The target is the tyrosinase C-terminal domain-containing protein from Laccaria, and the binder is a nanobody.

Target sequence: MNFWDWTARIECEKYELGQSYTVIVFLGEVPEDPMDWLICPQFVGAHHAMVDSGRGPVLEEGFVHLSTAIAERSHLGSLEPKAVEPYLKKNLNWRVQKKDDSAAQLNSLEVCIFATRMIYPPDSHFPVPAEKRRFGSITHGRQGGCRSL

Starting binder sequence: QVQLVESGGGLVQAGGSLKVSCAASGRIFSNRQYAWFRQAPGKEREFVSGIFFRVLKLYADSVKGRFTISRDNTKNTVSLQMDSLKPEDTAVYYCAAYRLSIGGGPPEPEGLYWGQGTQVTVSS

In silico complex, binder last:
Amino acid sequence: MNFWDWTARIECEKYELGQSYTVIVFLGEVPEDPMDWLICPQFVGAHHAMVDSGRGPVLEEGFVHLSTAIAERSHLGSLEPKAVEPYLKKNLNWRVQKKDDSAAQLNSLEVCIFATRMIYPPDSHFPVPAEKRRFGSITHGRQGGCRSL
Amino acid sequence: QVQLVESGGGLVQAGGSLKVSCAASGRIFSNRQYAWFRQAPGKEREFVSGIFFRVLKLYADSVKGRFTISRDNTKNTVSLQMDSLKPEDTAVYYCAAYRLSIGGGPPEPEGLYWGQGTQVTVSS
Repeated sequence: MNFWDWTARIECEKYELGQSYTVIVFLGEVPEDPMDWLICPQFVGAHHAMVDSGRGPVLEEGFVHLSTAIAERSHLGSLEPKAVEPYLKKNLNWRVQKKDDSAAQLNSLEVCIFATRMIYPPDSHFPVPAEKRRFGSITHGRQGGCRSL
Repeated sequence: QVQLVESGGGLVQAGGSLKVSCAASGRIFSNRQYAWFRQAPGKEREFVSGIFFRVLKLYADSVKGRFTISRDNTKNTVSLQMDSLKPEDTAVYYCAAYRLSIGGGPPEPEGLYWGQGTQVTVSS
């Protein structure tokens, strides 16, 4: 008995933009107008980077949970990697939004996909993690994607 | 804090059907995973079925094709429809709720809740 739990890890240089920003994750086509990003049906989640007057290099790290959105929207009936990898490769998108709601680009951005196989051991009353996998190919080659496979 | 109350247990003849339900009380229903476990006399509590990420349904091999789990978010209930019942399905059925850790860690201990159970008895 097992299932897979999917997460996007967002990493970047904290101070690259010199201001606070939000990295927003979507499933499906992203609206052209940034004013629609946080309210559109494609929205999955966001990481808000709170940036003070400091300076880098400092790693900024955030996580966006994907499993519920994949399960509800994909019509796959499964969260197995064989089914989810091509779905995410086609449908996963991200954008960076500044405080004034305008679009920005983070050159240091890496959005990397991970999944954990959760199992029910014979003597457990709740699922436990058995295997965590990195799926670099899902975002590799895209601006803001994972730099290694 | 979530409280779980099972209902719908009873006595039924083999081949019959029964529906058990789990009503969740508390402030945070939508962010939890729900599962049914059962415990027969002299046996350990075992997984029966679960509903994860609001829609992903899991079943133990012994109940696949006979049992159907469902979730009603407006009533804050999770139900288990049990068809083609067998005497070996006789057990106390427990509802469990928990929250999975972000990033794939084990469930948070403070987010694990159990109901008191409902007896299902299948006579031959």

Every structure and every effect on binding described here was computed, and none has been measured.

Q: Can I order P to S at position 107 of the binder, in the CDR3 loop, without worrying about losing binding? (Positions count straight along each chain.)

A: Yes, binding is predicted to hold steady. In the starting design, P107 rests against F126 and P127 of the target. In the mutant, S107 gives up both and forms a hydrogen bond to the target's D5, while neighbouring P106 loses its contact with the target's P129. A plausible reading is that the new polar contact roughly pays for the lost greasy ones. The change is not kept, so the working design still has P107.

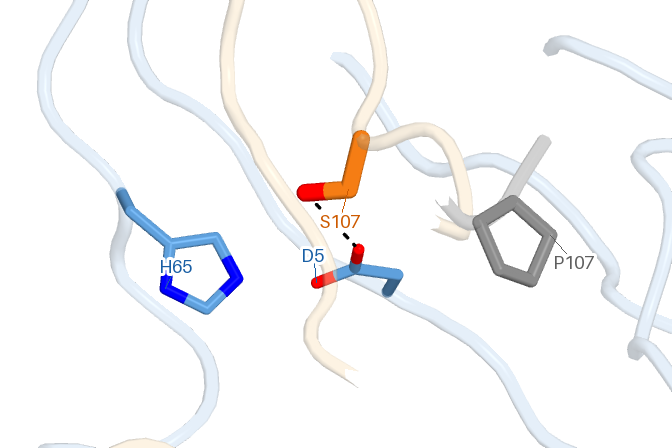
Close-up of P to S at position 107, the old binder laid onto the new pose, with the old side chain in gray, the new one in orange and target residues D5 and H65 in blue. Each close-up shows one of several predicted models, with close polar atoms joined by dashes; some don't hold up in repeat predictions, and the text doesn't count them.

Q: Rate F to I at position 52, in the binder's CDR2 loop, as positive, negative or null for affinity.

A: Positive, most likely, by prediction. F52 touches two aromatic residues of the target, F3 and Y120. I52 is smaller and keeps only F3. The contact list therefore shrinks while the predicted binding improves, and the contacts alone don't explain why. What they do show is that an aromatic ring isn't required here: a branched, greasy side chain still meets F3. The change is carried forward, and the working design now has I52.

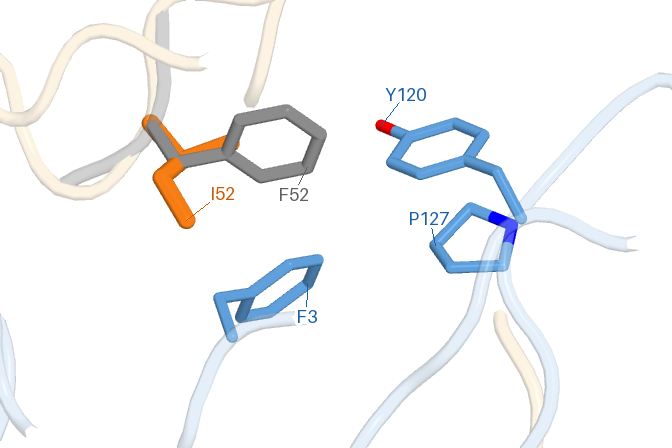
Close-up of F to I at position 52, with target residues F3, Y120 and P127.

Q: Comment on whether L to P at position 56 (CDR2) together with G to Q at position 104 (CDR3) favours or disfavours binding to the target.

A: The pair is predicted to disfavour binding, by a large margin. In the working design both residues make only light contact: L56 with the target's F3, G77, S78 and L79, and G104 with its T116, M118 and P129. The mutant yields no trustworthy model of how it would sit, so there are no new contacts to compare. Proline stiffens a backbone and glutamine adds bulk where glycine had none, so either could be to blame, and nothing here separates them. Both changes are dropped.

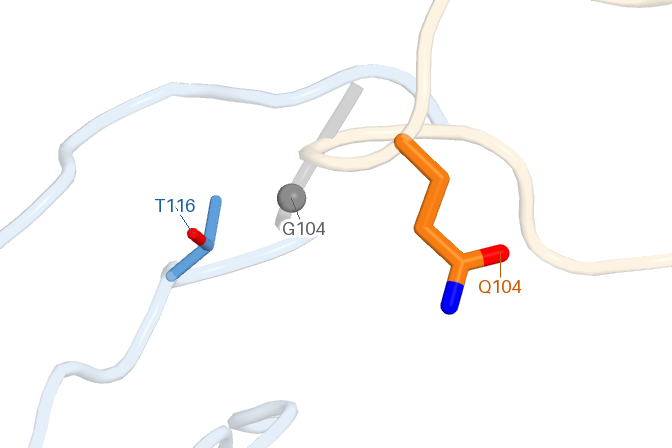
Close-up of G to Q at position 104, the mutant laid onto the earlier design's pose, with target residue T116.

Q: Report the expected binding outcome of Y to E at position 98, in CDR3, relative to the working design.

A: Likely impaired relative to the working design, and severely so. Y98 makes a hydrogen bond to the target's Y120 and lies against its P127. E98 still reaches P127 and adds F126, but the bond to Y120 is gone. Nearby, the binder's G103 also loses a backbone hydrogen bond to the target's K132. The likely problem is a charged side chain set against a largely greasy patch, where tyrosine offers both a ring and a polar group. The working design keeps Y98.

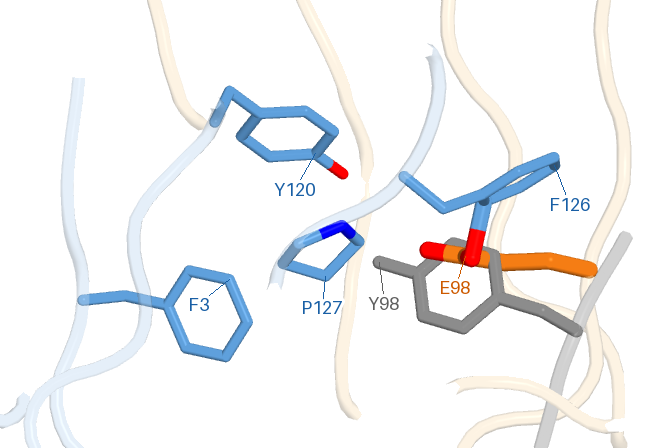
Close-up of Y to E at position 98, with target residues F3, Y120, F126 and P127.

Q: Say we engineered F to L at position 53, in CDR2, into the binder. Gain, loss, or no real change in binding?

A: Loss, and a large one, by prediction. F53 is one of the busiest residues in the interface, touching F3, D5, H65, S67, T68 and L79 of the target. With leucine there, the modelling settles on no dependable placement, so the new contacts can't be read. Leucine is greasy too, but it is smaller and has no ring, which suggests that this site needs the size or aromatic character of phenylalanine. F53 stays.

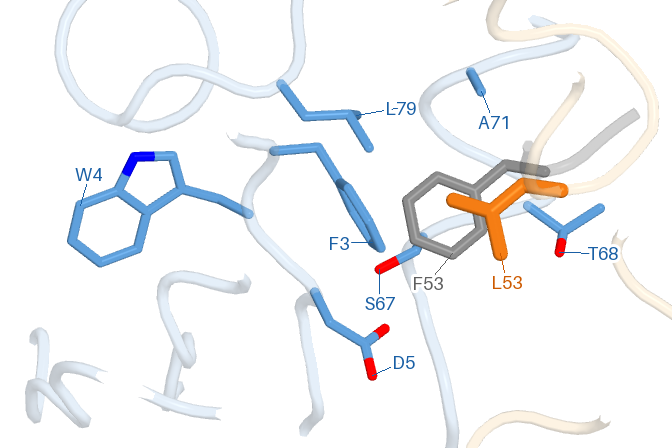
Close-up of F to L at position 53, with target residues F3, W4, D5, S67, T68, A71 and L79.

Q: Is R to G at position 54, also in CDR2, harmful or helpful?

A: Harmful, apparently, with a large predicted loss. R54 forms a salt bridge with the target's E72 and also touches its T68. G54 has no side chain to do either, and it makes no lasting contact with the target. Around it, V55 loses E72 and F37 loses Y120, while L56 picks up F3 and L58 picks up Y120. Those gains don't appear to make up for the lost positive charge opposite E72. The working design keeps R54.

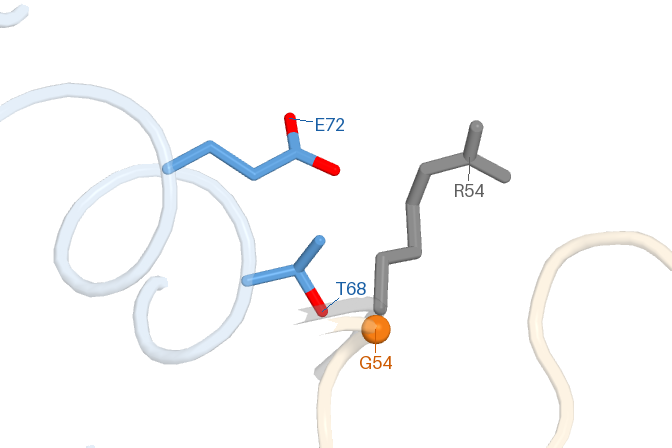
Close-up of R to G at position 54, with target residues T68 and E72.

Q: Can I order L to E at position 58, near the end of CDR2, without worrying about losing binding?

A: No, binding is predicted to drop. L58 sits against M1 and F3 of the target, both greasy. E58 keeps M1 but loses F3. Elsewhere, the binder's F37 loses Y120, and L56 gains A71. An acidic side chain probably suits this greasy corner poorly, since it would rather face water or a positive charge. L58 stays in the working design.

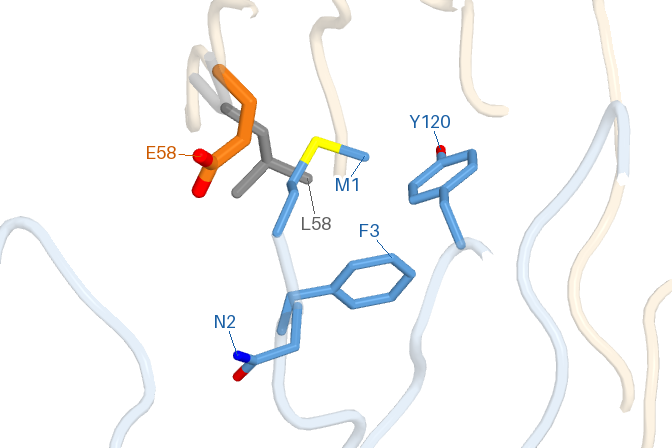
Close-up of L to E at position 58, with target residues M1, N2, F3 and Y120.

Q: Rate P to Y at position 106 together with L to F at position 112, both in CDR3, as positive, negative or null for affinity.

A: Positive, most likely, by prediction. Both new residues keep their predecessors' partners: position 106 still meets the target's P129, and position 112 still meets its F126. The one listed loss is the backbone hydrogen bond from the binder's G103 to K132. Each change puts an aromatic ring beside a greasy target residue, which may help, but the two were made together and neither can claim the credit. Both are carried forward, so the working design now has I52, Y106 and F112.

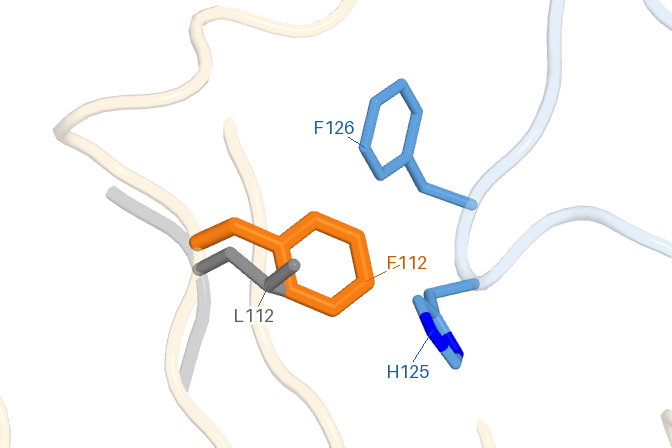
Close-up of L to F at position 112, with target residues H125 and F126.

Q: Comment on whether L to S at position 56 together with Y to F at position 59, both in CDR2, favours or disfavours binding to the target.

A: The pair is predicted to disfavour binding. Neither position does much before or after. L56 lightly touches G77, S78 and L79 of the target, and S56 lightly touches A71 and L79. Position 59 grazes M1 with either residue. Serine is smaller and more polar than leucine, so some greasy contact may be lost at 56, but the pair leaves the blame unassigned. The working design keeps L56 and Y59.

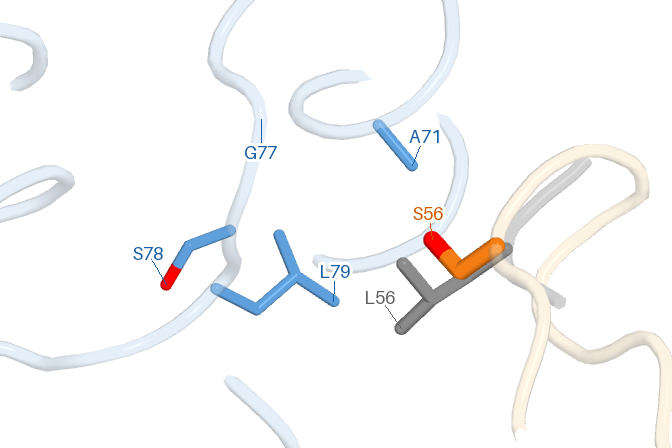
Close-up of L to S at position 56, with target residues A71, G77, S78 and L79.

Q: Report the expected binding outcome of I to V at position 52 (CDR2) together with G to Y at position 105 (CDR3), relative to the working design.

A: Likely comparable to the working design. V52 meets the target's F3 just as I52 does, as expected of two similar greasy side chains. At 105, glycine's backbone hydrogen bond to the target's D5 disappears, and Y105 finds no lasting contact of its own. The binder's P107 also lets go of F126 and P127. The contacts don't explain why these losses cost nothing overall. Neither change is kept.

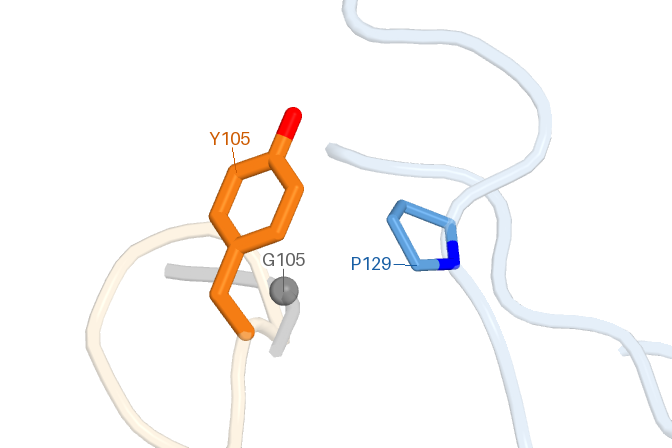
Close-up of G to Y at position 105, the old binder laid onto the new pose, with target residue P129.

Q: Say we engineered L to F at position 58 into the binder. Gain, loss, or no real change in binding?

A: Loss, by prediction. On paper the mutant looks richer: L58 touches only F3 in the current model, while F58 touches both M1 and F3. L56 gains L79, and the backbones of I102 and G103 gain hydrogen bonds to the target's T7 and K132. The contacts therefore don't explain the drop. The larger ring may simply fit less comfortably than leucine. L58 stays.

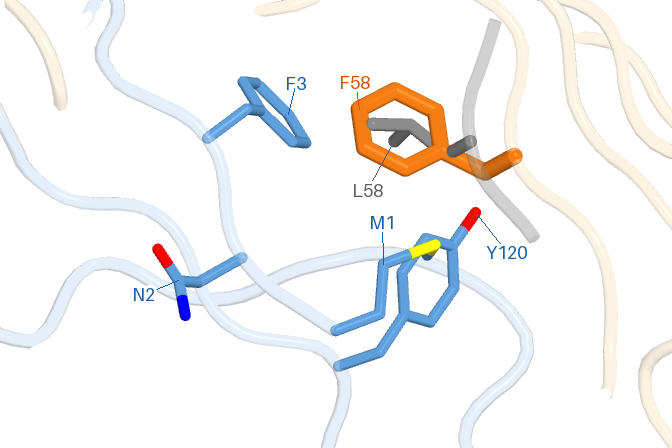
Close-up of L to F at position 58, with target residues M1, N2, F3 and Y120.

Q: Is R to K at position 54 harmful or helpful?

A: Neither, apparently; predicted binding is about the same. K54 still touches T68 and E72 of the target, although the salt bridge seen with R54 no longer registers. Lysine carries the same positive charge as arginine, which probably keeps it compatible with the acidic E72. With no predicted advantage, the change is set aside and R54 remains.

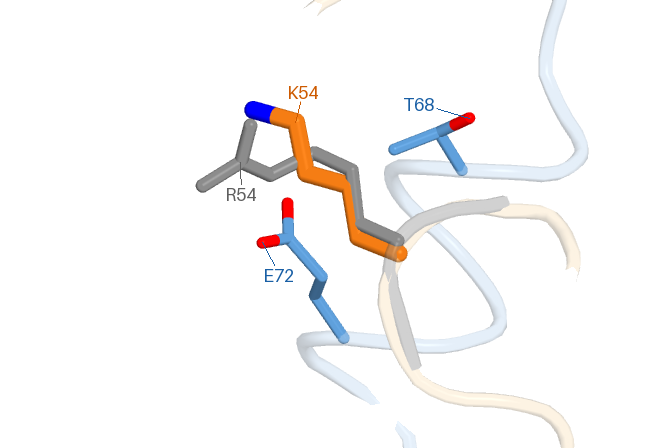
Close-up of R to K at position 54, with target residues T68 and E72.

Q: Can I order Y to W at position 106 without worrying about losing binding?

A: Yes, binding is predicted to hold steady. Y106 touches the target's P129, and W106 keeps that contact while adding F126 and V128. Both side chains are large and aromatic, which may be why they perform alike, but the extra contacts bring no predicted gain. The working design keeps Y106.

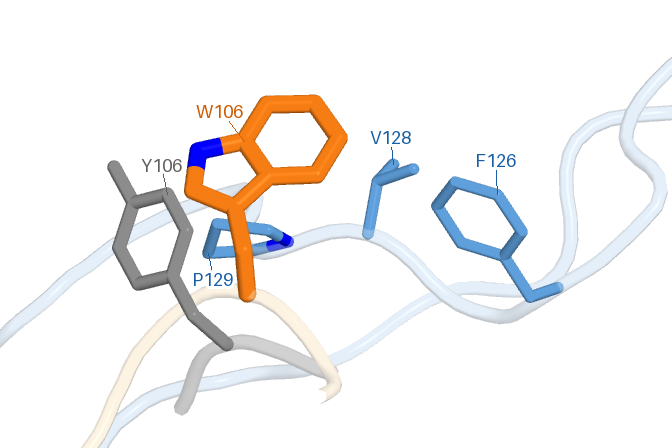
Close-up of Y to W at position 106, with target residues F126, V128 and P129.

Q: Rate R to E at position 54 (CDR2) together with Y to F at position 98 (CDR3) as positive, negative or null for affinity.

A: Negative, most likely, by prediction. E54 keeps T68 but loses both the contact and the salt bridge with the target's E72. F98 keeps P127 and gains F3, but loses the hydrogen bond and contact with Y120. Two acidic residues would tend to repel each other, which makes E54 a reasonable suspect, yet the missing tyrosine hydroxyl could matter as well. The pair can't settle it. R54 and Y98 both stay.

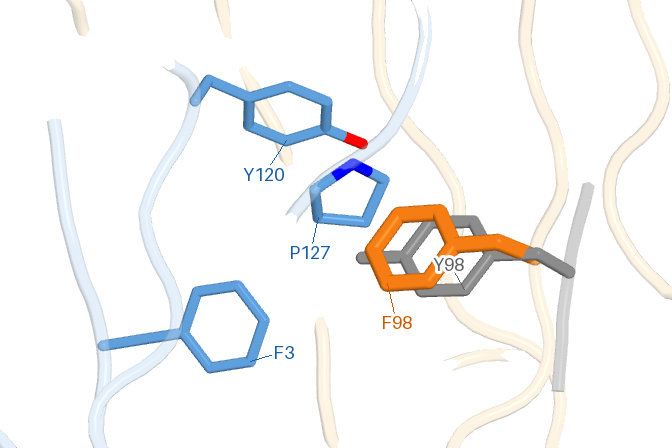
Close-up of Y to F at position 98, with target residues F3, Y120 and P127.

Q: Comment on whether I to L at position 102 together with Y to R at position 106, both in CDR3, favours or disfavours binding to the target.

A: It does neither, by prediction. L102 meets the target's F63 just as I102 does, which fits two greasy side chains of similar size. R106 makes only slight contact with M118 and P129, and the binder's P107 loses F126. Position 106 seems forgiving in this setting, though a paired test could hide small opposing effects. Neither change is kept.

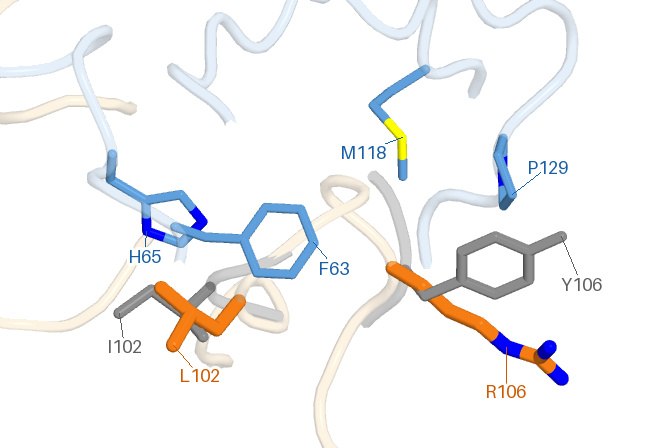
Close-up of I to L at position 102 and Y to R at position 106, with target residues F63, H65, M118 and P129.

Q: Report the expected binding outcome of P to S at position 107 relative to the working design, which now has I52, Y106 and F112.

A: Likely improved relative to the working design. P107 touches M118, F126 and P127 of the target. S107 trades them for a hydrogen bond to D5, a backbone hydrogen bond to T116 and contact with both residues. Nearby, I102 gains T7 and H65, G105 gains a backbone hydrogen bond to T7, and Y106 loses P129. The same change was neutral in the starting design, so its value seems to depend on the surrounding residues, perhaps because more polar contacts form this time. S107 is carried forward.

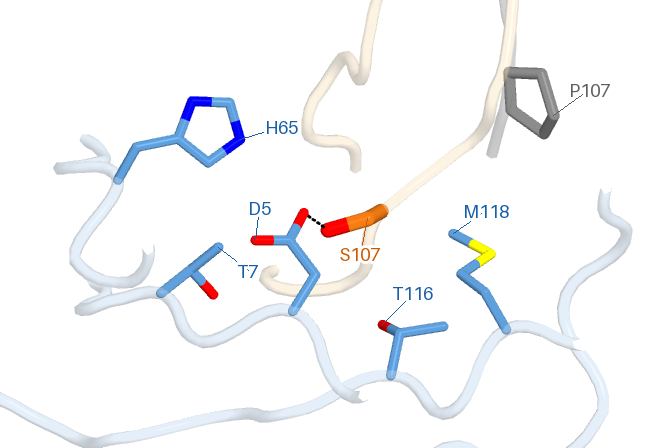
Close-up of P to S at position 107, the old binder laid onto the new pose, with target residues D5, T7, H65, T116 and M118.

The best design overall is this last one, with I52, Y106, S107 and F112, and its predicted binding is far better than the starting design's.

Final binder sequence: QVQLVESGGGLVQAGGSLKVSCAASGRIFSNRQYAWFRQAPGKEREFVSGIIFRVLKLYADSVKGRFTISRDNTKNTVSLQMDSLKPEDTAVYYCAAYRLSIGGGYSEPEGFYWGQGTQVTVSS

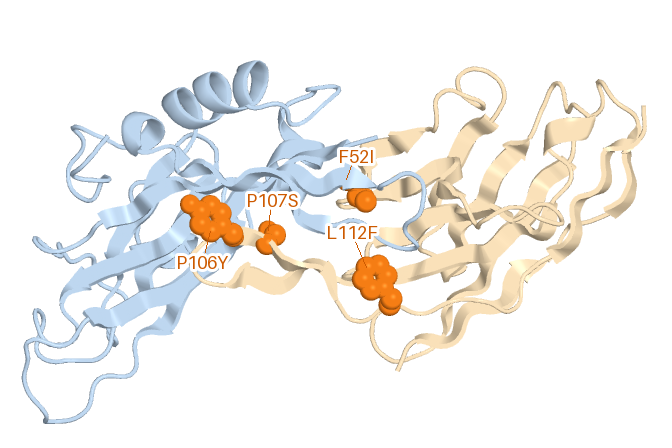
The whole final complex, with the target in pale blue, the binder in pale orange and the side chains that differ from the start as orange spheres.

Q: What does this target want from a binder?

A: The predictions favor a CDR2 that pairs greasy side chains with one positive charge. Position 53 wants phenylalanine, since even leucine is costly. Position 54 wants a positive charge facing the target's E72: arginine and lysine perform alike, glycine is far worse, and glutamate is suspect, though tested only in a pair. Position 58 wants leucine, as both an acid and a larger ring do worse. Position 52 favors isoleucine over phenylalanine, with valine apparently acceptable against the target's F3. Position 56 is best left as leucine, although its two replacements were tested only alongside other changes.

In CDR3, position 98 wants tyrosine, which meets Y120 and P127 of the target. Glutamate there is very damaging, while the cost of phenylalanine is unresolved. Position 106 tolerates tyrosine, tryptophan and probably arginine. Phenylalanine at 112 arrived with Y106 in an improved pair, so their separate worth is unknown. Serine at 107 can reach the target's D5 and T116, but it helped only after the other changes were in place.

Avoid acidic side chains at 58 and 98, and be wary of one at 54. Don't judge a change by its number of contacts: some mutants gained contacts without binding better, and one improved after losing a contact. Finally, retest a neutral change once its surroundings have shifted.